The target was non-specific lipid transfer protein GPI-anchored 33 from Arabidopsis thaliana.

Target sequence: QSMPPMPKFNPVCALADLPNIVQLCYFNLDLTPSEECCNDLKSSSTIQVNCLCDNFIAHPSNGNISQARYDLVNSACGVADKFACKGG

Starting minibinder sequence: MLTKEEIKEKLELYKAALSEIQDWASRTRNTIKRIKRKIEENKGKDEEYVKKLKERLKIPKSVLKFLNEQIEEHKKIIKWLESQ

This is the structural model for those sequences.
């Protein structure tokens, strides 16, 4: 009768096209992100940034992308001001 | 109490989300498979590269575990909506 709990990864984020960002920027450990990674980050929406921050950054159970790695990639791509995760 | 229209809208939304999560999980499994193949090819030959490849597996494996959990959560909601 009662509805199951809402998923942690809600449908807004599931439909936000995060796979390219996560795979291009964070599945390798290269110090310099690729041009493709940076182009995807530069064109990303607020929804994509919020979903990335809420679900994958500094969440050891949810992908284990460290805050340090996130900051390094954002700085290298010139998007650090755009991509600050709020509520940390 | 959900209306018939609310049930229909939620079903469309969660089914679309499930499809995207399943596609992402499939892509992630393929990435892991490629990295594991490279590890096997380089075992006993280039141990520094094998070490780097093993480190490279950590994030994709964690992402895949998360995606598999989310697939199950979405399936539960879809099953419940279909029973309404």
């Amino acid at each position: 009768q009662s509805m199951p709990p809402m998923p942690k990864f809600n449908p807004v984020c599931a439909l936000a096209d995060l796979p390219n960002i996560v795979q291009l920027c964070y599945f390798n450990l290269d110090l310099t992100p690729s041009e493709e990674c940076c182009n995807d980050l530069k064109s990303s929406s607020t929804i994509q940034v919020n979903c990335l921050c809420d679900n994958f950054i500094a969440h050891p159970s949810n992908g284990n992308i460290s805050q340090a790695r996130y900051d390094l990639v954002n700085s290298a791509c010139g998007v650090a001001d755009k991509f600050a995760c709020k509520g940390g | 109490m959900l209306t018939k229209e609310e049930i229909k809208e939620k079903l469309e939304l969660y089914k679309a989300a499930l499809s995207e999560i399943q596609d992402w999980a499939s892509r992630t499994r393929n990435t892991i498979k490629r990295i594991k193949r490279k590890i096997e090819e380089n075992k006993g030959k280039d141990e520094e590269y094998v070490k780097k490849l093993k480190e490279r597996l950590k994030i994709p494996k964690s992402v895949l575990k998360f995606l598999n959990e989310q697939i199950e959560e979405h399936k539960k909601i879809i099953k419940w909506l279909e029973s309404q």

All structures and changes in binding were computed predictions, and none was checked by experiment.

## Mutant 1: P60F

Binder Pro60, in helix 2, rested against target Phe27. P60F was predicted to weaken binding relative to the starting design, which remained the baseline. Phenylalanine still met Phe27, but binder Thr28 lost that contact and binder Trp24 lost its hydrogen bond to target Gln23. The larger ring probably disturbed the surrounding fit.

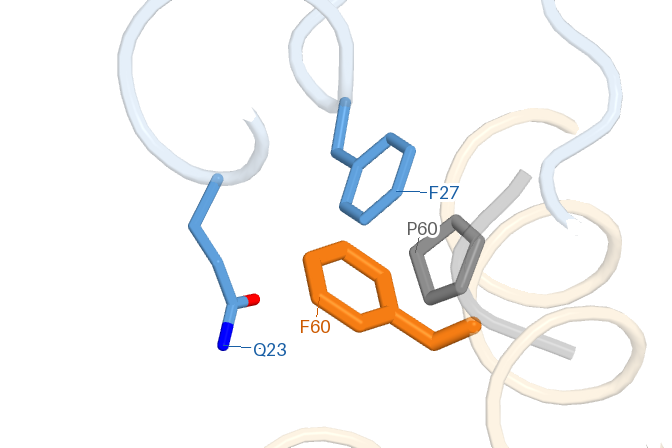
P60F beside target Gln23 and Phe27, with the old side chain gray, the new one orange and target residues blue. Each close-up shows one of several predicted models, with close polar atoms joined by dashes; a bond that most other predictions lack is treated as absent in the text.

## Mutant 2: W24M

Binder Trp24, in helix 1, packed against target Phe9, Leu18, Pro19, Val22 and Phe56 and hydrogen-bonded to Gln23. W24M was predicted to be strongly deleterious. No reliable bound arrangement emerged, suggesting that slender, flexible methionine could not replace the broad indole ring on this hydrophobic patch.

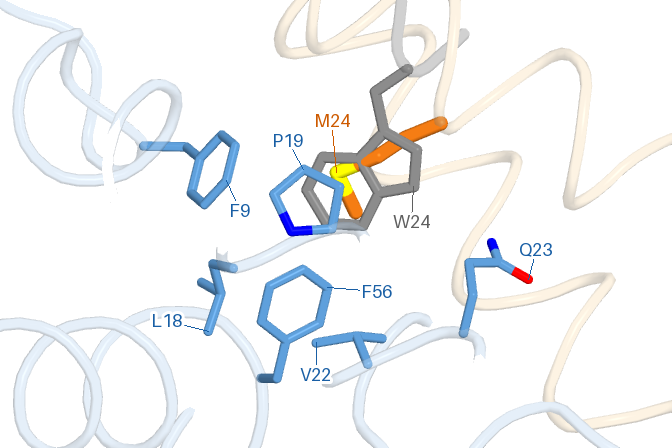
W24M among target Phe9, Leu18, Pro19, Val22, Gln23 and Phe56.

## Mutant 3: W24R/E73W

This mutant replaced the same tryptophan along with binder Glu73, which touched target Pro7 and hydrogen-bonded to the Lys8 backbone. The pair was predicted to weaken binding greatly, and its placement was uncertain. A charge facing the hydrophobic patch was a plausible cause, although E73W may have contributed.

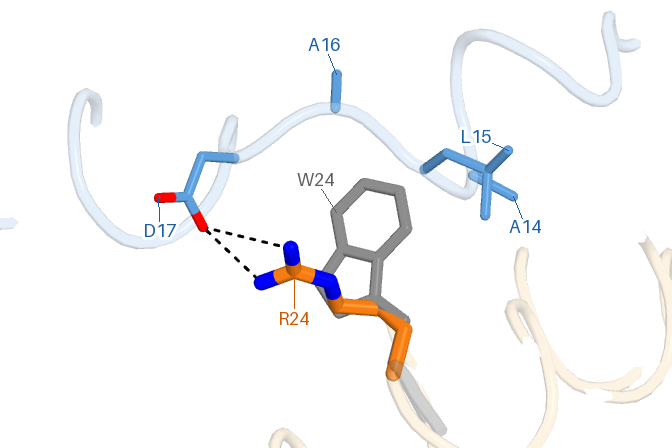
W24R near target Ala14, Leu15, Ala16 and Asp17, with the old binder overlaid on the new pose.

## Mutant 4: T28E/W80M

Binder Thr28 touched target Phe27. Binder Trp80, late in helix 2, covered target Ser2, Met3 and Pro4 and hydrogen-bonded to the Ser2 backbone. T28E/W80M was predicted to be very harmful, leaving no dependable contacts to inspect. Either a charge beside Phe27 or the loss of the indole could have been responsible.

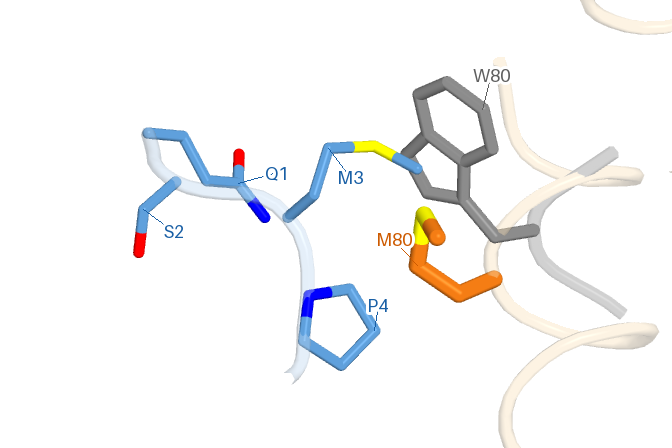
W80M beside target Gln1, Ser2, Met3 and Pro4.

## Mutant 5: R27M

In helix 1, binder Arg27 hydrogen-bonded to target Asn20. R27M was predicted to be beneficial and became the baseline. Methionine lay against target Pro19 and Gln23. Nonpolar packing on this target helix apparently outweighed the hydrogen bonds lost here and at binder Trp24 and Ser62.

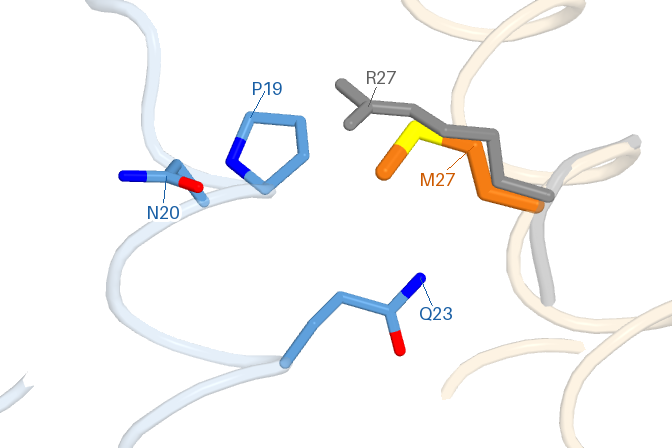
R27M beside target Pro19, Asn20 and Gln23.

## Mutant 6: Y14L/I59W/E73Q

Binder Tyr14 contacted target Met6, Pro7 and Pro11, binder Ile59 met target Phe27 and Asn64, and binder Glu73 engaged target Pro7 and Lys8. Replacing all three was predicted to be neutral, so the baseline stood.

Tryptophan spread across a wider target surface, including Tyr26, Ile57 and Tyr70. Leucine retained only Pro7, while glutamine preserved the glutamate's contacts. Gains at one site may have offset losses at another.

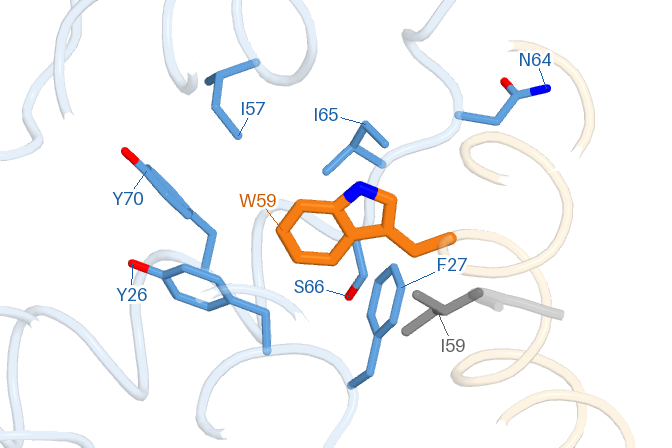
I59W among target Tyr26, Phe27, Ile57, Asn64, Ile65, Ser66 and Tyr70.

## Mutant 7: R56K/I59H

Binder Arg56 lay against target Asn28 and Leu29, a helical turn from binder Ile59 on target Phe27 and Asn64. R56K/I59H was predicted to weaken binding sharply, and the complex could not be modelled with confidence. Because lysine preserved the charge, polar histidine beside Phe27 seemed the likelier cause, though neither was tested alone.

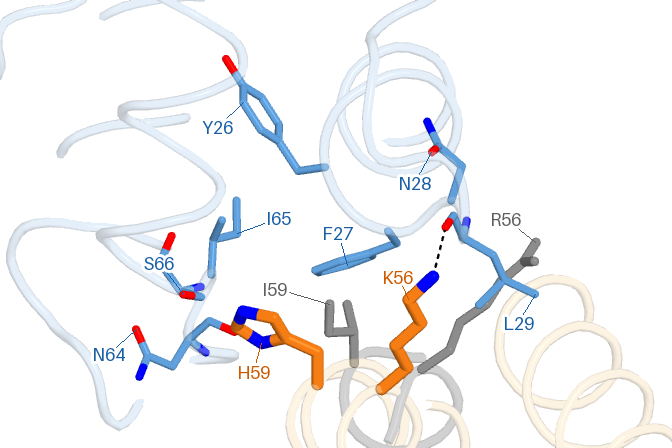
R56K/I59H with target Tyr26 to Leu29 and Asn64 to Ser66.

## Mutant 8: R34Y/H74Y

Binder Arg34 had no lasting target contact, whereas binder His74, in helix 2, touched target Pro7. R34Y/H74Y was predicted to strengthen binding, and both substitutions were carried forward.

The new Tyr74 kept target Pro7, added Pro11 and hydrogen-bonded to the backbone of Phe9 and Asn10. Binder Tyr34 only grazed target Leu29. The contacts suggested that the longer, hydroxyl-tipped ring at position 74 suited the target loop, but this pair could not separate the effects.

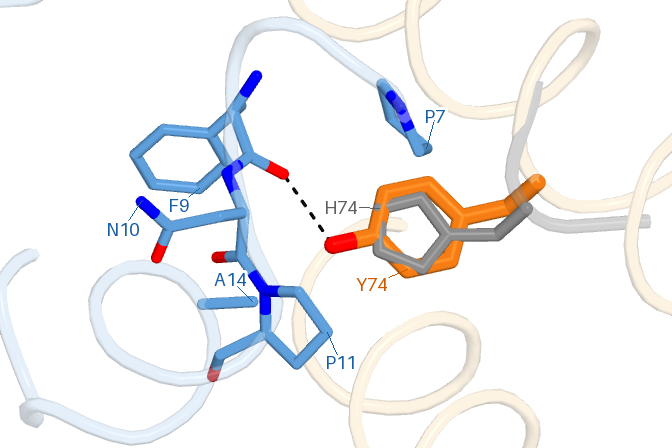
H74Y with target Pro7, Phe9, Asn10, Pro11 and Ala14.

## Mutant 9: T31F/Y49L/I59N

Binder Thr31 hydrogen-bonded to target Gln23 and touched Phe27, while binder Tyr49 brushed target Leu29. Binder Ile59 now contacted target Phe27, Ile65, Ser66 and Arg69. The triple substitution was predicted to be deleterious.

Phenylalanine met target Phe27 and Asn28 but could not supply the hydrogen bond, and leucine made no persistent contact. Asparagine hydrogen-bonded to target Ser66 while giving up Phe27 and Arg69. That polar contact probably failed to repay the combined losses.

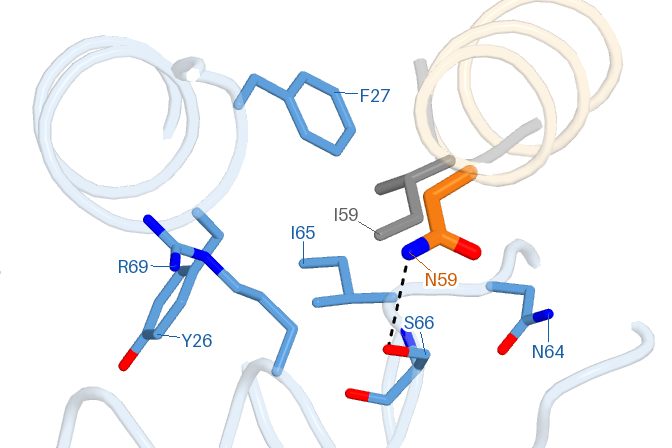
I59N among target Tyr26, Phe27, Asn64, Ile65, Ser66 and Arg69.

## Mutant 10: T31A/R56K/K76E

Binder Thr31 engaged target Gln23 and Phe27, and binder Lys76 skimmed target Pro4. Binder Arg56 hydrogen-bonded to the backbone of target Asn28 and Leu29 and pressed against Leu29 and the similarly charged Arg69. T31A/R56K/K76E was predicted to be harmless but was not retained.

Alanine lost the threonine's contacts, lysine touched only Asn28, and glutamate remained peripheral. Reduced repulsion from target Arg69 may have balanced the losses. Tolerance of R56K here pointed further toward I59H as the problem in mutant 7.

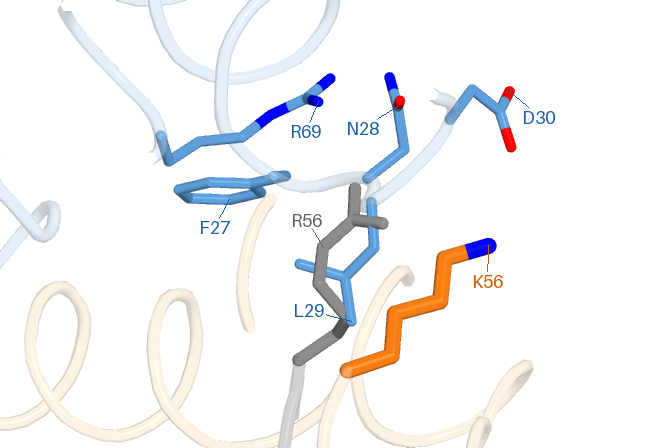
R56K with target Phe27, Asn28, Leu29, Asp30 and Arg69.

## Mutant 11: E20H/K52F/I77L

Binder Glu20 scarcely reached target Ala14 and Leu15, binder Lys52 had no stable partner, and binder Ile77 grazed target Pro4 and Met6. Together, the substitutions were predicted to be helpful, and all entered the baseline.

Histidine settled against target Leu15, leucine packed against target Met3, Pro4 and Met6, and phenylalanine brushed target Leu29. Closer fits on nonpolar surfaces likely explained the gain, though no single substitution could be credited.

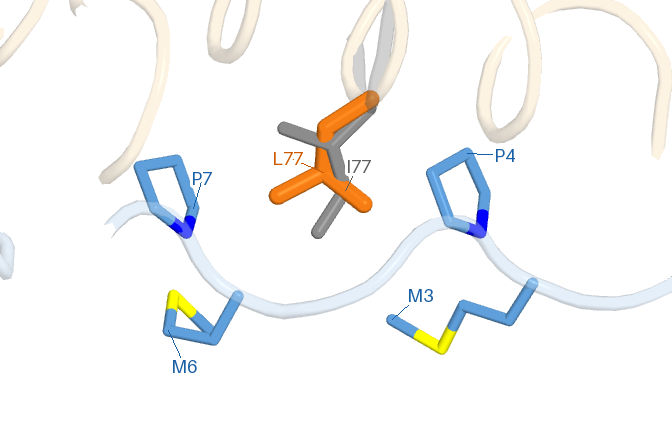
I77L beside target Met3, Pro4, Met6 and Pro7.

## Mutant 12: T31I/I59V

Binder Thr31 and Ile59 both touched target Phe27. The former also hydrogen-bonded to target Gln23, and the latter reached target Ile65, Ser66 and Arg69. T31I/I59V was predicted to leave binding about the same, and the baseline was kept. Both replacements retained Phe27, and isoleucine packed against Gln23. Similar branched shapes apparently preserved enough of the fit.

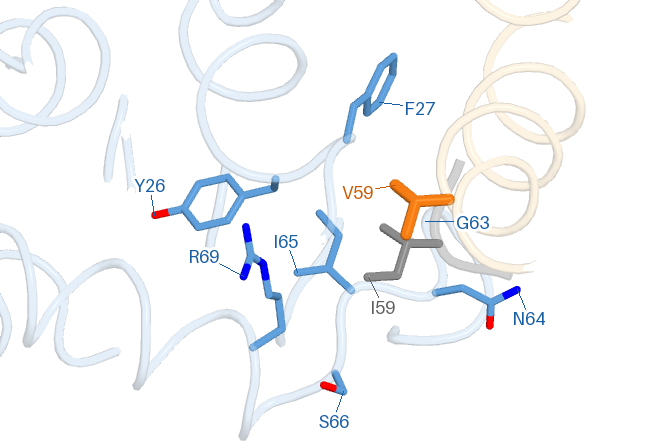
I59V among target Tyr26, Phe27, Gly63 to Ser66 and Arg69.

## Mutant 13: Y74M

Binder Tyr74 lay against target Pro7 and Pro11 and hydrogen-bonded to the Phe9 backbone. Y74M was predicted to be harmful. Methionine kept only Pro7, supporting the inference that tyrosine's ring, hydroxyl or both mattered at this loop.

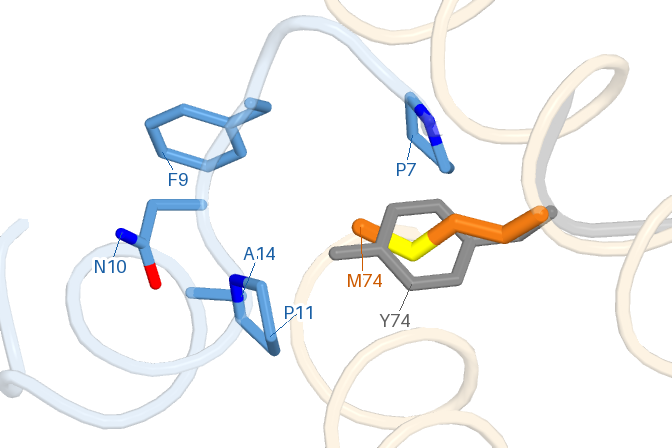
Y74M with target Pro7, Phe9, Asn10, Pro11 and Ala14.

## Mutant 14: E12K/Y34R

In helix 1, binder Glu12 made no regular target contact, while binder Tyr34 now rested on target Leu29. E12K/Y34R was predicted to be neutral and was not adopted. Neither new residue held on to the target, although binder Lys38 picked up Leu29. Tyr34 thus seemed dispensable, favoring H74Y as the source of the gain in mutant 8.

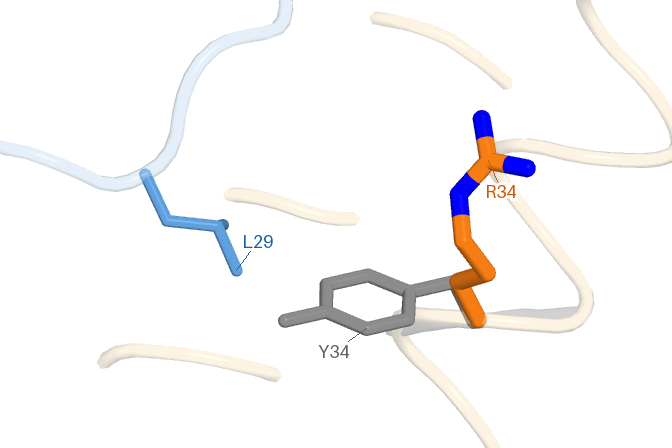
Y34R beside target Leu29.

## Mutant 15: I21R

Binder Ile21, a turn from Trp24 in helix 1, packed against target Phe9 and Ala14. I21R was predicted to be severely deleterious. No trustworthy complex resulted, probably because this nonpolar site could not accommodate a long, charged side chain.

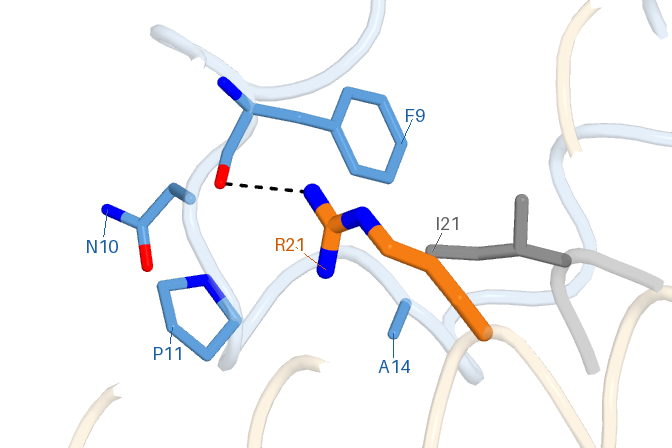
I21R with target Phe9, Asn10, Pro11 and Ala14.

## The resulting design

The best design was mutant 11, carrying E20H/R27M/R34Y/K52F/H74Y/I77L. It was predicted to bind far better than the starting design.

Final sequence: MLTKEEIKEKLELYKAALSHIQDWASMTRNTIKYIKRKIEENKGKDEEYVKFLKERLKIPKSVLKFLNEQIEEYKKLIKWLESQ

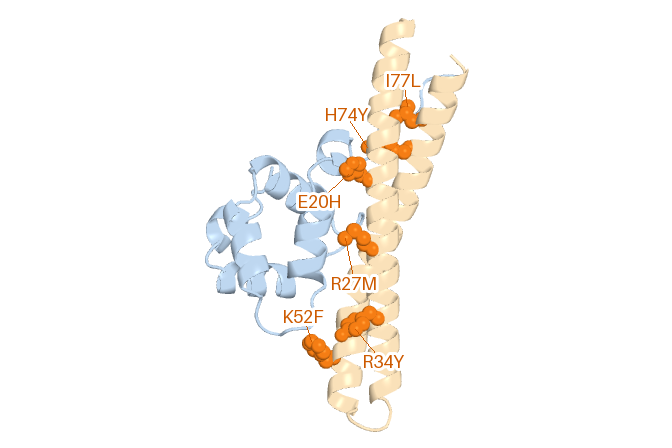
The final complex, with the target pale blue, the binder pale orange and side chains that differ from the start as orange spheres.

The predictions favored a hydrophobic center on binder helix 1: Ile21 and the large Trp24 ring against the patch around target Phe9, with Met27 over target Pro19. On helix 2, they favored Tyr74, which combined proline packing with a backbone hydrogen bond. Less directly, the combined substitutions supported a nonpolar residue at binder position 59 beside target Phe27, binder Leu77 and Trp80 along the target's N-terminal residues, and binder His20 on target Leu15.

Binder positions 31, 34 and 56 appeared more tolerant. The predictions argued against a charge at 21, methionine at 24 or 74 and a bulky ring at 60, and, more tentatively, against charges at 24 or 28 and polar residues at 59.